# Side-chain recognition between a minibinder and a PRELI/MSF1 domain

The target is a PRELI/MSF1 domain-containing protein from nematodes of the order Rhabditida, and the sequence shown may be one domain of it. Its binding site lies mainly on β-strands, with a few loop residues. The binder is a 92-residue minibinder.

Target sequence: MRFWDAPQYLFNYTFNEVSGVFYERYPNSYAKHIISEDVLDREITKDQIITRKLIVKKGNSFLNAVPKWMSKLASVKTIPTIEESVFDLKTRMLTTYTRNVAARDILILDEKCYYRPHDQHKTELQRAVACNVNYGRFSGLIEKVIVMTFRKSIKKTMAGFNEKLEERFGRHTNQRNLGLANFRSPPIKLEKV

Starting binder sequence: MYPDKTVEFTLAGRSFRLFARPDSATVEIDGVEYELENYPAAYRDPEYRSVLNRELEGEALVLAARFILKDGKEKLRVIALDGGEKIAKDFD

Folding the sequences together gives this model.
């Protein structure tokens, strides 16, 4: 099993702006790997909005770097994933859990994201990824390749997210609001299943 | 809690007959039966869900089925992607 805690990402948009765009971030120019996105279920409580989506991704978007001699995973065409998002009005945090939902006996790829206010102008994102491959003697190397490729895919995800933010709220051309307060939210750890 | 449901639909020239139970599902596609795979519960999802991911005649097929409660009524939500064609429908 291989873990990756991504560096903190800062959006130059408010939490309300980021969390609003989150639900409509697809389609966009950078997310060609998203074949389909559908809401499976939505629950609205007093303090929370819980959304579950089926997101079908192209397999070759992050598995094609795996050599075919090393694993049959290199030939997978589609990866159905479930994204569960929890928008908490009370804590002002958006939490997402994303997992593949087919072939988990061979590949487990889990992602957890936390979005929260960083300050009055910016939103922080923390991301953690866990990968487990159970496919022969190269499983550890395959895990490394998949995580590296997934990191590249996240760059496209973030570019698409910012495209939607710019479309809706405009581009912030002065990025000089760099006075990070000494107060920061504590890191959030990925829970083991 | 949810009763068994049988639903039928056509997508991409294929005939689908889905048999969904609270804890399992099978689909008959042009006379061939497939069992949908269960997946572990997500972070806050206590309810059953089933997914099929196959390649048929060189085309990717993804089918998801989930019981839902919509406006107080029990329905089966079906999302199917067959090549470039898609259905997303709630069945009574």
């Amino acid at each position: 099993m291989r873990f990756w805690d991504a560096p903190q990402y800062l959006f130059n948009y408010t939490f309300n702006e980021v969390s609003g765009v989150f639900y409509e971030r697809y389609p966009n120019s950078y997310a060609k790997h998203i074949i389909s996105e559908d809401v499976l279920d939505r629950e609205i409580t007093k303090d929370q909005i819980i959304t579950r989506k089926l997101i079908v991704k192209k397999g070759n978007s992050f598995l094609n770097a795996v050599p075919k001699w090393m694993s049959k995973l290199a030939s997978v065409k589609t990866i159905p994933t479930i994204e569960e998002s929890v928008f908490d009005l009370k804590t002002r945090m958006l939490t997402t859990y994303t997992r593949n939902v087919a072939a988990r006996d061979i590949l487990i790829l889990d992602e957890k994201c936390y979005y929260r206010p960083h300050d009055q102008h910016k939103t922080e994102l923390q991301r953690a990824v866990a990968c487990n491959v159970n496919y022969g003697r190269f499983s550890g190397l395959i895990e490394k390749v998949i995580v590296m490729t997934f990191r590249k895919s996240i760059k496209k995800t973030m570019a698409g997210f910012n495209e939607k933010l710019e479309e809706r709220f405009g581009r912030h051309t002065n990025q000089r609001n760099l006075g990070l307060a000494n107060f920061r939210s504590p890191p959030i750890k990925l829970e083991k299943v | 809690m949810y009763p068994d449901k049988t639903v039928e639909f056509t997508l991409a020239g294929r005939s689908f007959r889905l048999f969904a139970r609270p804890d399992s599902a099978t689909v008959e596609i042009d006379g061939v039966e497939y069992e949908l795979e269960n997946y572990p519960a997500a972070y806050r999802d206590p309810e059953y869900r089933s997914v099929l991911n196959r390649e048929l005649e060189g085309e990717a097929l993804v089918l998801a089925a989930r019981f839902i409660l919509k406006d107080g009524k029990e329905k089966l939500r079906v999302i199917a992607l067959d090549g470039g064609e898609k259905i997303a429908k709630d069945f009574d």

The target's site combines nonpolar side chains, including Leu40, Leu54, Val56, Pro80, Ile82 and Val101, with polar and charged ones, including Ser36, Asp38, Asp41, Glu43, Arg52, Lys77 and Glu84. The binder meets them with its fifth through ninth strands and adjoining loops.

All structures and binding outcomes described here are computational estimates, and none has been measured. Each round edits the running best, initially the starting binder, and is judged against it.

## Round 1: p.Ile79Tyr

The p.Ile79Tyr variant is predicted to bind the target far worse. Ile79, on the binder's eighth strand, rests against target Asp38, Leu40 and Leu54. With tyrosine there, the binder cannot be placed reliably, so its new contacts are unknown. A long, rigid phenol plausibly does not fit a space suited to a compact aliphatic group. The edit is set aside.

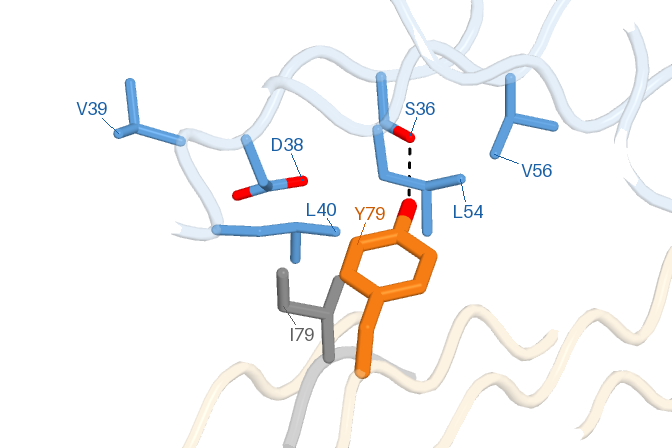
The p.Ile79Tyr edit, with the old side chain in gray, the new one in orange, and target residues including Asp38, Leu40 and Leu54 in blue. Only one of the repeated predictions is pictured each time, with dashes for its possible hydrogen bonds; the description keeps to bonds found in a majority of the models.

## Round 2: p.Tyr39Arg and p.Lys86Thr

If p.Tyr39Arg and p.Lys86Thr are introduced into the binder, binding is expected to weaken sharply. Binder Tyr39, on the fifth strand, covers target Ile82 and Val101. Binder Lys86, on the ninth, forms a hydrogen bond with target Ser36 and a salt bridge with Asp38.

The variant yields no dependable complex. Arginine would bring charge to a nonpolar patch, and threonine cannot form a salt bridge, but their effects cannot be separated here. Neither edit is kept.

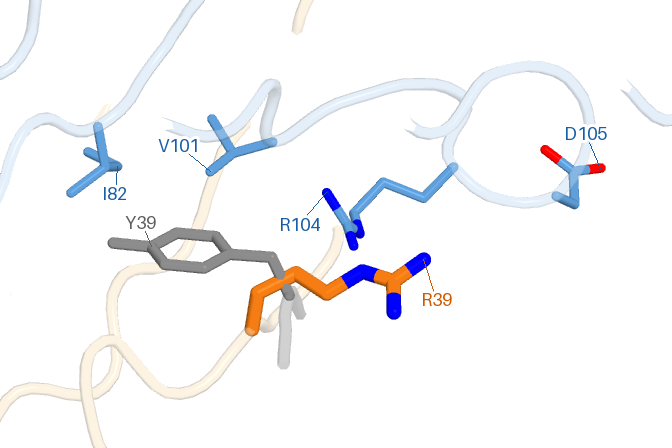
The p.Tyr39Arg edit, overlaid on the earlier design's pose, near target Ile82, Val101 and Arg104.

## Round 3: p.Leu81Glu

For p.Leu81Glu, the model expects binding to fall steeply. Leu81, on the binder's eighth strand, lies against target Ser36, whereas the variant has no well-defined position on the target. Glutamate may be costly because a carboxylate must shed water to enter an interface, and nearby target Ile35 and Val56 offer no compensating charge. Leucine stays.

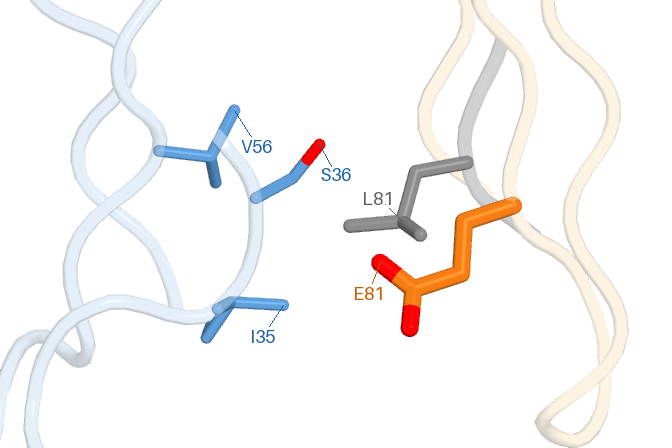
The p.Leu81Glu edit, overlaid on the earlier design's pose, near target Ile35, Ser36 and Val56.

## Round 4: p.Tyr39Leu and p.Lys86Leu

The variant with p.Tyr39Leu and p.Lys86Leu probably binds much less strongly, according to the prediction. No trustworthy arrangement of the two chains emerges. Leucine at binder position 39 remains nonpolar but offers target Ile82 and Val101 less surface than the ring does. At position 86 it can reproduce neither of lysine's polar links to target Ser36 and Asp38. Either edit could be responsible, and both are dropped.

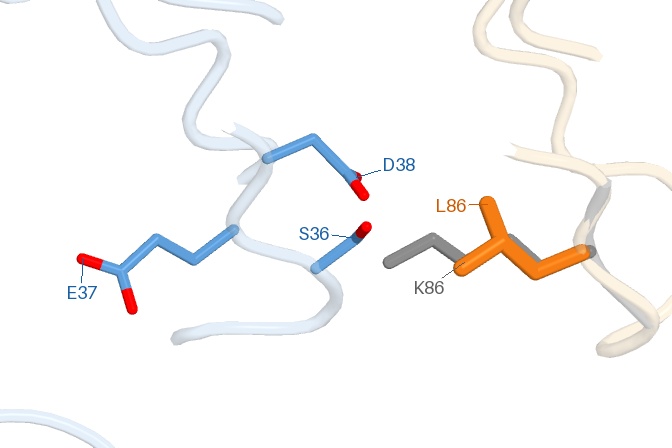
The p.Lys86Leu edit, overlaid on the earlier design's pose, near target Ser36, Glu37 and Asp38.

## Round 5: p.Lys86Ala

The p.Lys86Ala variant is computed to bind the target far worse. Alanine removes the amino group that engages target Ser36 and Asp38, and the binder's placement again becomes uncertain. Since so small a residue is unlikely to clash, the missing polar contacts are the simplest explanation. Losing this lysine could also account for rounds 2 and 4, which leaves the importance of binder Tyr39 unresolved. The starting binder remains the running best.

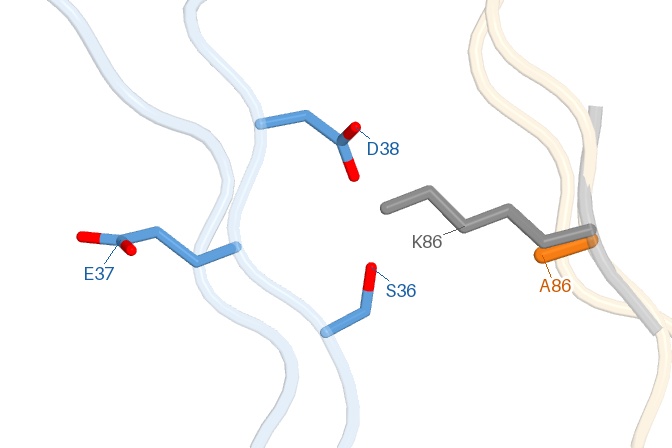
The p.Lys86Ala edit, overlaid on the earlier design's pose, near target Ser36, Glu37 and Asp38.

## Round 6: p.Tyr43Arg

If p.Tyr43Arg is introduced, predicted binding stays about the same. Tyr43, in a binder loop, touches target Tyr97 and makes a backbone hydrogen bond to Glu84. Arginine retains that bond and lies along target Glu84 and Val86 instead, while binder Asn53 gains contact with target Ala102. One set of side-chain contacts seems to substitute for another around a preserved backbone link. The edit is not carried forward.

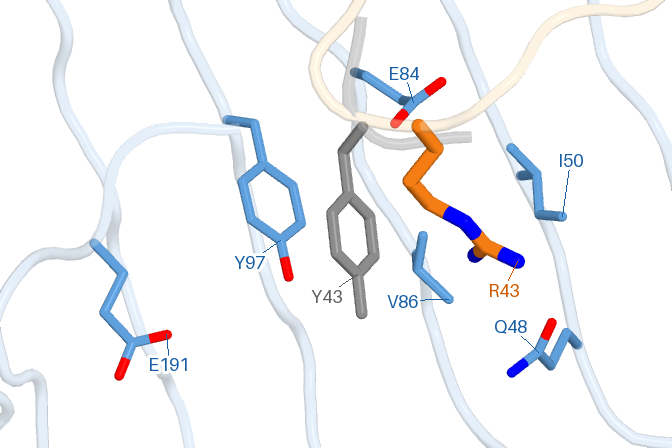
The p.Tyr43Arg edit near target Glu84, Val86 and Tyr97.

## Round 7: p.Val62Arg

For p.Val62Arg, the model expects a large fall in binding. Val62, on the binder's seventh strand, meets target Val56 in a largely hydrophobic neighborhood. No credible binding geometry is found with arginine, whose length and charge are probably both hard to bury there. Valine is retained.

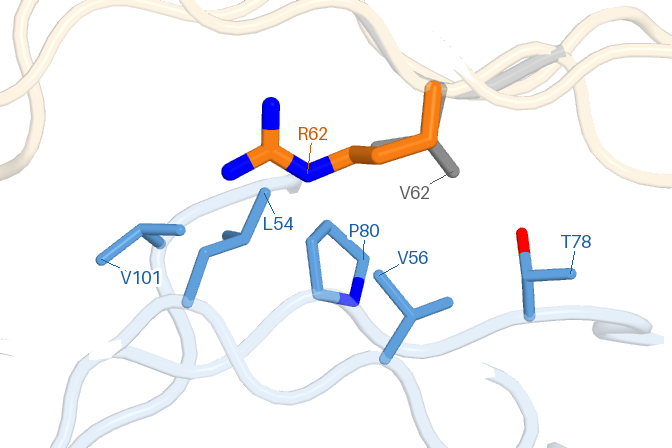
The p.Val62Arg edit, overlaid on the earlier design's pose, near target Leu54, Val56 and Pro80.

## Round 8: p.Arg66Asn

The p.Arg66Asn variant is predicted to bind more strongly. Arg66, on the binder's seventh strand, contacts target Leu40 and forms a salt bridge with Asp41, but it also sits close to the target's positive Arg52. Asparagine only grazes Leu40 and Asp41, and binder Arg49 now lies against target Arg52.

Relief from like-charge repulsion may outweigh the lost salt bridge, since the value of an ion pair depends on the charges around it. This variant becomes the running best.

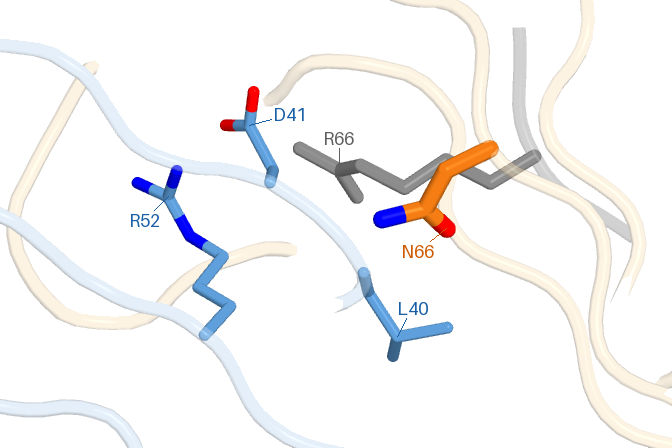
The p.Arg66Asn edit near target Leu40, Asp41 and Arg52.

## Round 9: p.Asp45Ser

The p.Asp45Ser variant is modelled as binding the target about as well. Binder loop residue Asp45 pairs with target Arg52 in the starting complex, but has no persistent partner in the running best. Serine finds none either, which fits the neutral result, although binder Tyr43 regains its backbone hydrogen bond to target Glu84. The running best is unchanged.

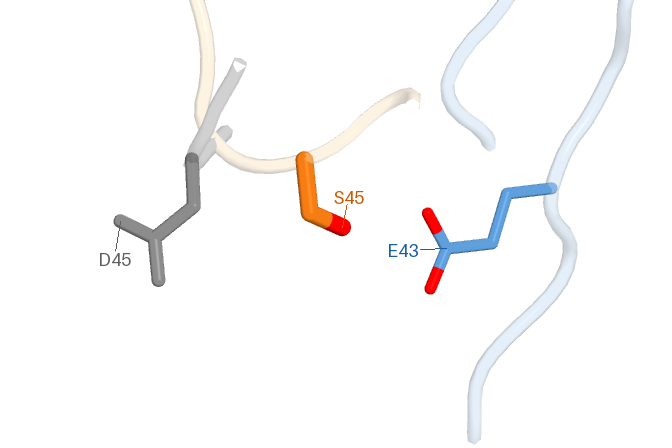
The p.Asp45Ser edit, shown with target Glu43.

## Round 10: p.Asp45Ser and p.Asn53Ser

If p.Asp45Ser and p.Asn53Ser are introduced together, binding is expected to improve. Asn53, on the binder's sixth strand, hydrogen-bonds to target Thr78 and touches Pro80 and Ala102, whereas serine keeps only the Pro80 contact. Binder position 45, previously without a steady partner, now brushes target Arg52.

Because p.Asp45Ser alone changes little, the gain likely comes from p.Asn53Ser or from the combination. The contacts do not explain it. Both edits join the running best.

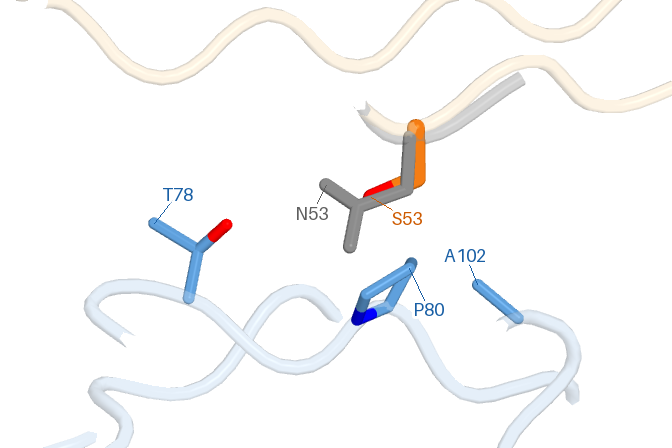
The p.Asn53Ser edit near target Thr78, Pro80 and Ala102.

## Round 11: p.Arg49Val

For p.Arg49Val, the model expects binding to rise. Arg49, on the binder's sixth strand, holds a positive charge near target Arg52. Valine instead nestles against target Leu40, Arg52 and Ile82. Binder Glu47 gains a salt bridge to that arginine, and binder Ala64 reaches target Leu54. Binder Tyr39 trades its contact with target Ile82 for a hydrogen bond to the backbone of Val101.

The likely benefit is that a small hydrophobic residue, well suited to a strand, replaces repulsion with close packing and leaves room for an acidic partner. The edit is carried forward.

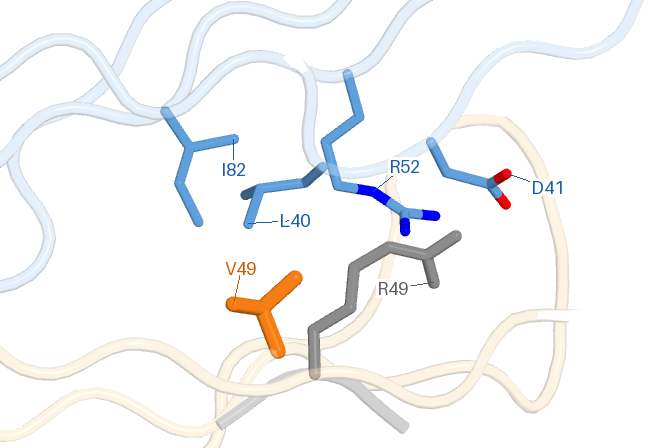
The p.Arg49Val edit near target Leu40, Arg52 and Ile82.

## Round 12: p.Arg44Lys

The p.Arg44Lys variant probably binds about as strongly, by the model's estimate. In the running best, binder loop residue Arg44 forms salt bridges with target Asp41 and Glu43 and leans on the latter. Lysine does the same, suggesting that either cation serves. Binder Tyr43 loses its backbone hydrogen bond to target Glu84 without evident net cost. Arginine stays.

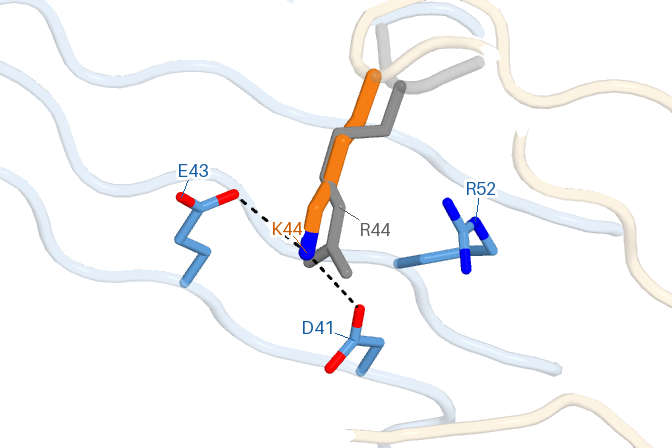
The p.Arg44Lys edit near target Asp41, Glu43 and Arg52.

## Round 13: p.Val51Leu and p.Ile68Leu

The variant with p.Val51Leu and p.Ile68Leu is predicted to bind the target worse. Val51, on the binder's sixth strand, touches target Val101, and leucine reaches Pro80 as well. Ile68, on the binder's seventh strand, rests against target Asp41, whereas leucine only skims Leu40 and Asp41.

Binder Val62 and Ala64 lose contact with target Pro80 and Leu54, respectively, and the backbone bond from binder Tyr43 to target Glu84 disappears. Extra bulk at position 51 may hold its neighbors off the surface, though looser contact at 68 could also matter. Neither edit is kept.

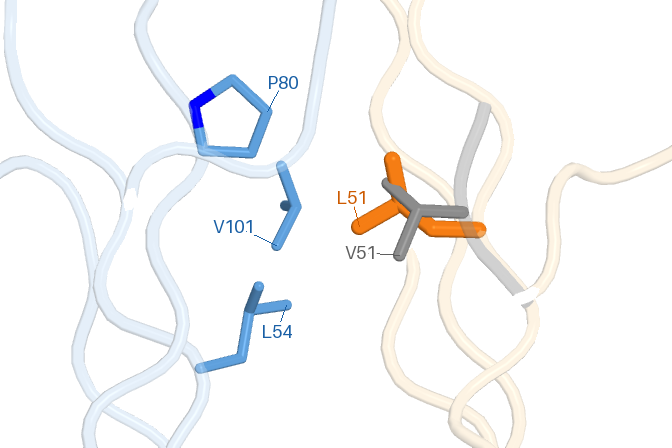
The p.Val51Leu edit near target Leu54, Pro80 and Val101.

## Round 14: p.Val51Leu and p.Ile68Val

If p.Val51Leu and p.Ile68Val are introduced, computed binding weakens. Binder Leu51 again adds contact with target Pro80, while Val68, unlike isoleucine, makes only glancing contact with target Leu40 and Asp41. Binder Val62 and Ala64 lose the same contacts as before, and binder Glu47 loses its salt bridge to target Arg52.

The recurring losses cast suspicion on the shared leucine, but both variants also remove binder Ile68, so neither edit is isolated. The running best stands.

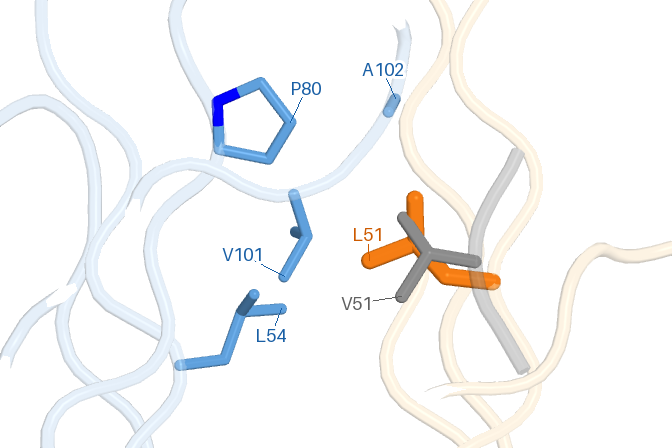
The p.Val51Leu edit near target Leu54, Pro80, Val101 and Ala102.

## Round 15: p.Val51Arg

For p.Val51Arg, the model expects binding to fall sharply. Binder Val51 makes a nonpolar contact with target Val101, whereas arginine leaves the complex without a reliable structure. It would probably crowd target Pro80 and Ile82 and bring positive charge toward Arg52 and Arg99. The edit is discarded.

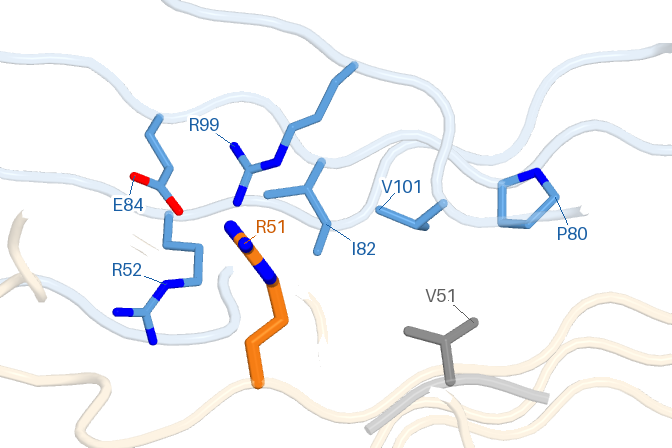
The p.Val51Arg edit, overlaid on the earlier design's pose, near target Arg52, Pro80, Ile82, Arg99 and Val101.

## The resulting design and the target's preferences

The best design overall is that of round 11, carrying p.Asp45Ser, p.Arg49Val, p.Asn53Ser and p.Arg66Asn. It is predicted to bind far better than the starting binder, and its interface is modelled with confidence.

Final binder sequence: MYPDKTVEFTLAGRSFRLFARPDSATVEIDGVEYELENYPAAYRSPEYVSVLSRELEGEALVLAANFILKDGKEKLRVIALDGGEKIAKDFD

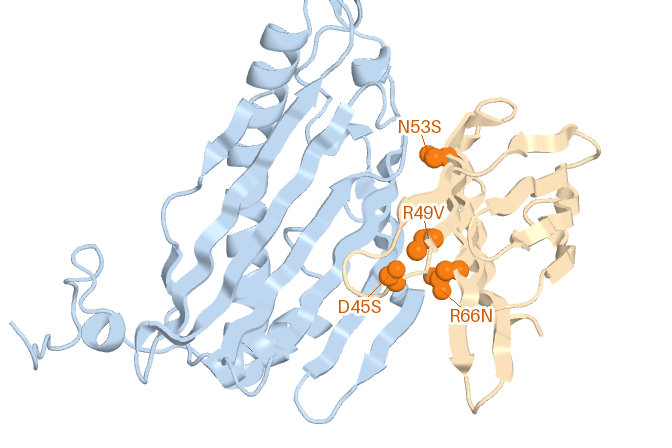
The final complex, with the target in pale blue, the binder in pale orange, and side chains that differ from the start as orange spheres.

The predictions favor a binder sheet with compact aliphatic side chains. Val49, Val51, Val62 and Ile79 cover the target's hydrophobic strand surface and Val101, with binder Leu81 beside target Ser36. Binder Tyr39 and Ile68 also make contact, although neither is tested alone.

Around this core, the predictions favor matched charges, most clearly binder Lys86 facing target Ser36 and Asp38. Arginine or lysine at binder position 44 suits target Asp41 and Glu43. Near target Arg52, the preferred binder has neutral Val49 and Asn66, with Glu47 supplying the countercharge. Serine is favored at binder position 53, at least alongside Ser45, and loop position 43 accepts tyrosine or arginine.

The changes to avoid in the binder, on these predictions, are arginine at 49 or 66, removal of Lys86, and charged or much bulkier side chains in the core, such as arginine at 51 or 62, tyrosine at 79 and glutamate at 81.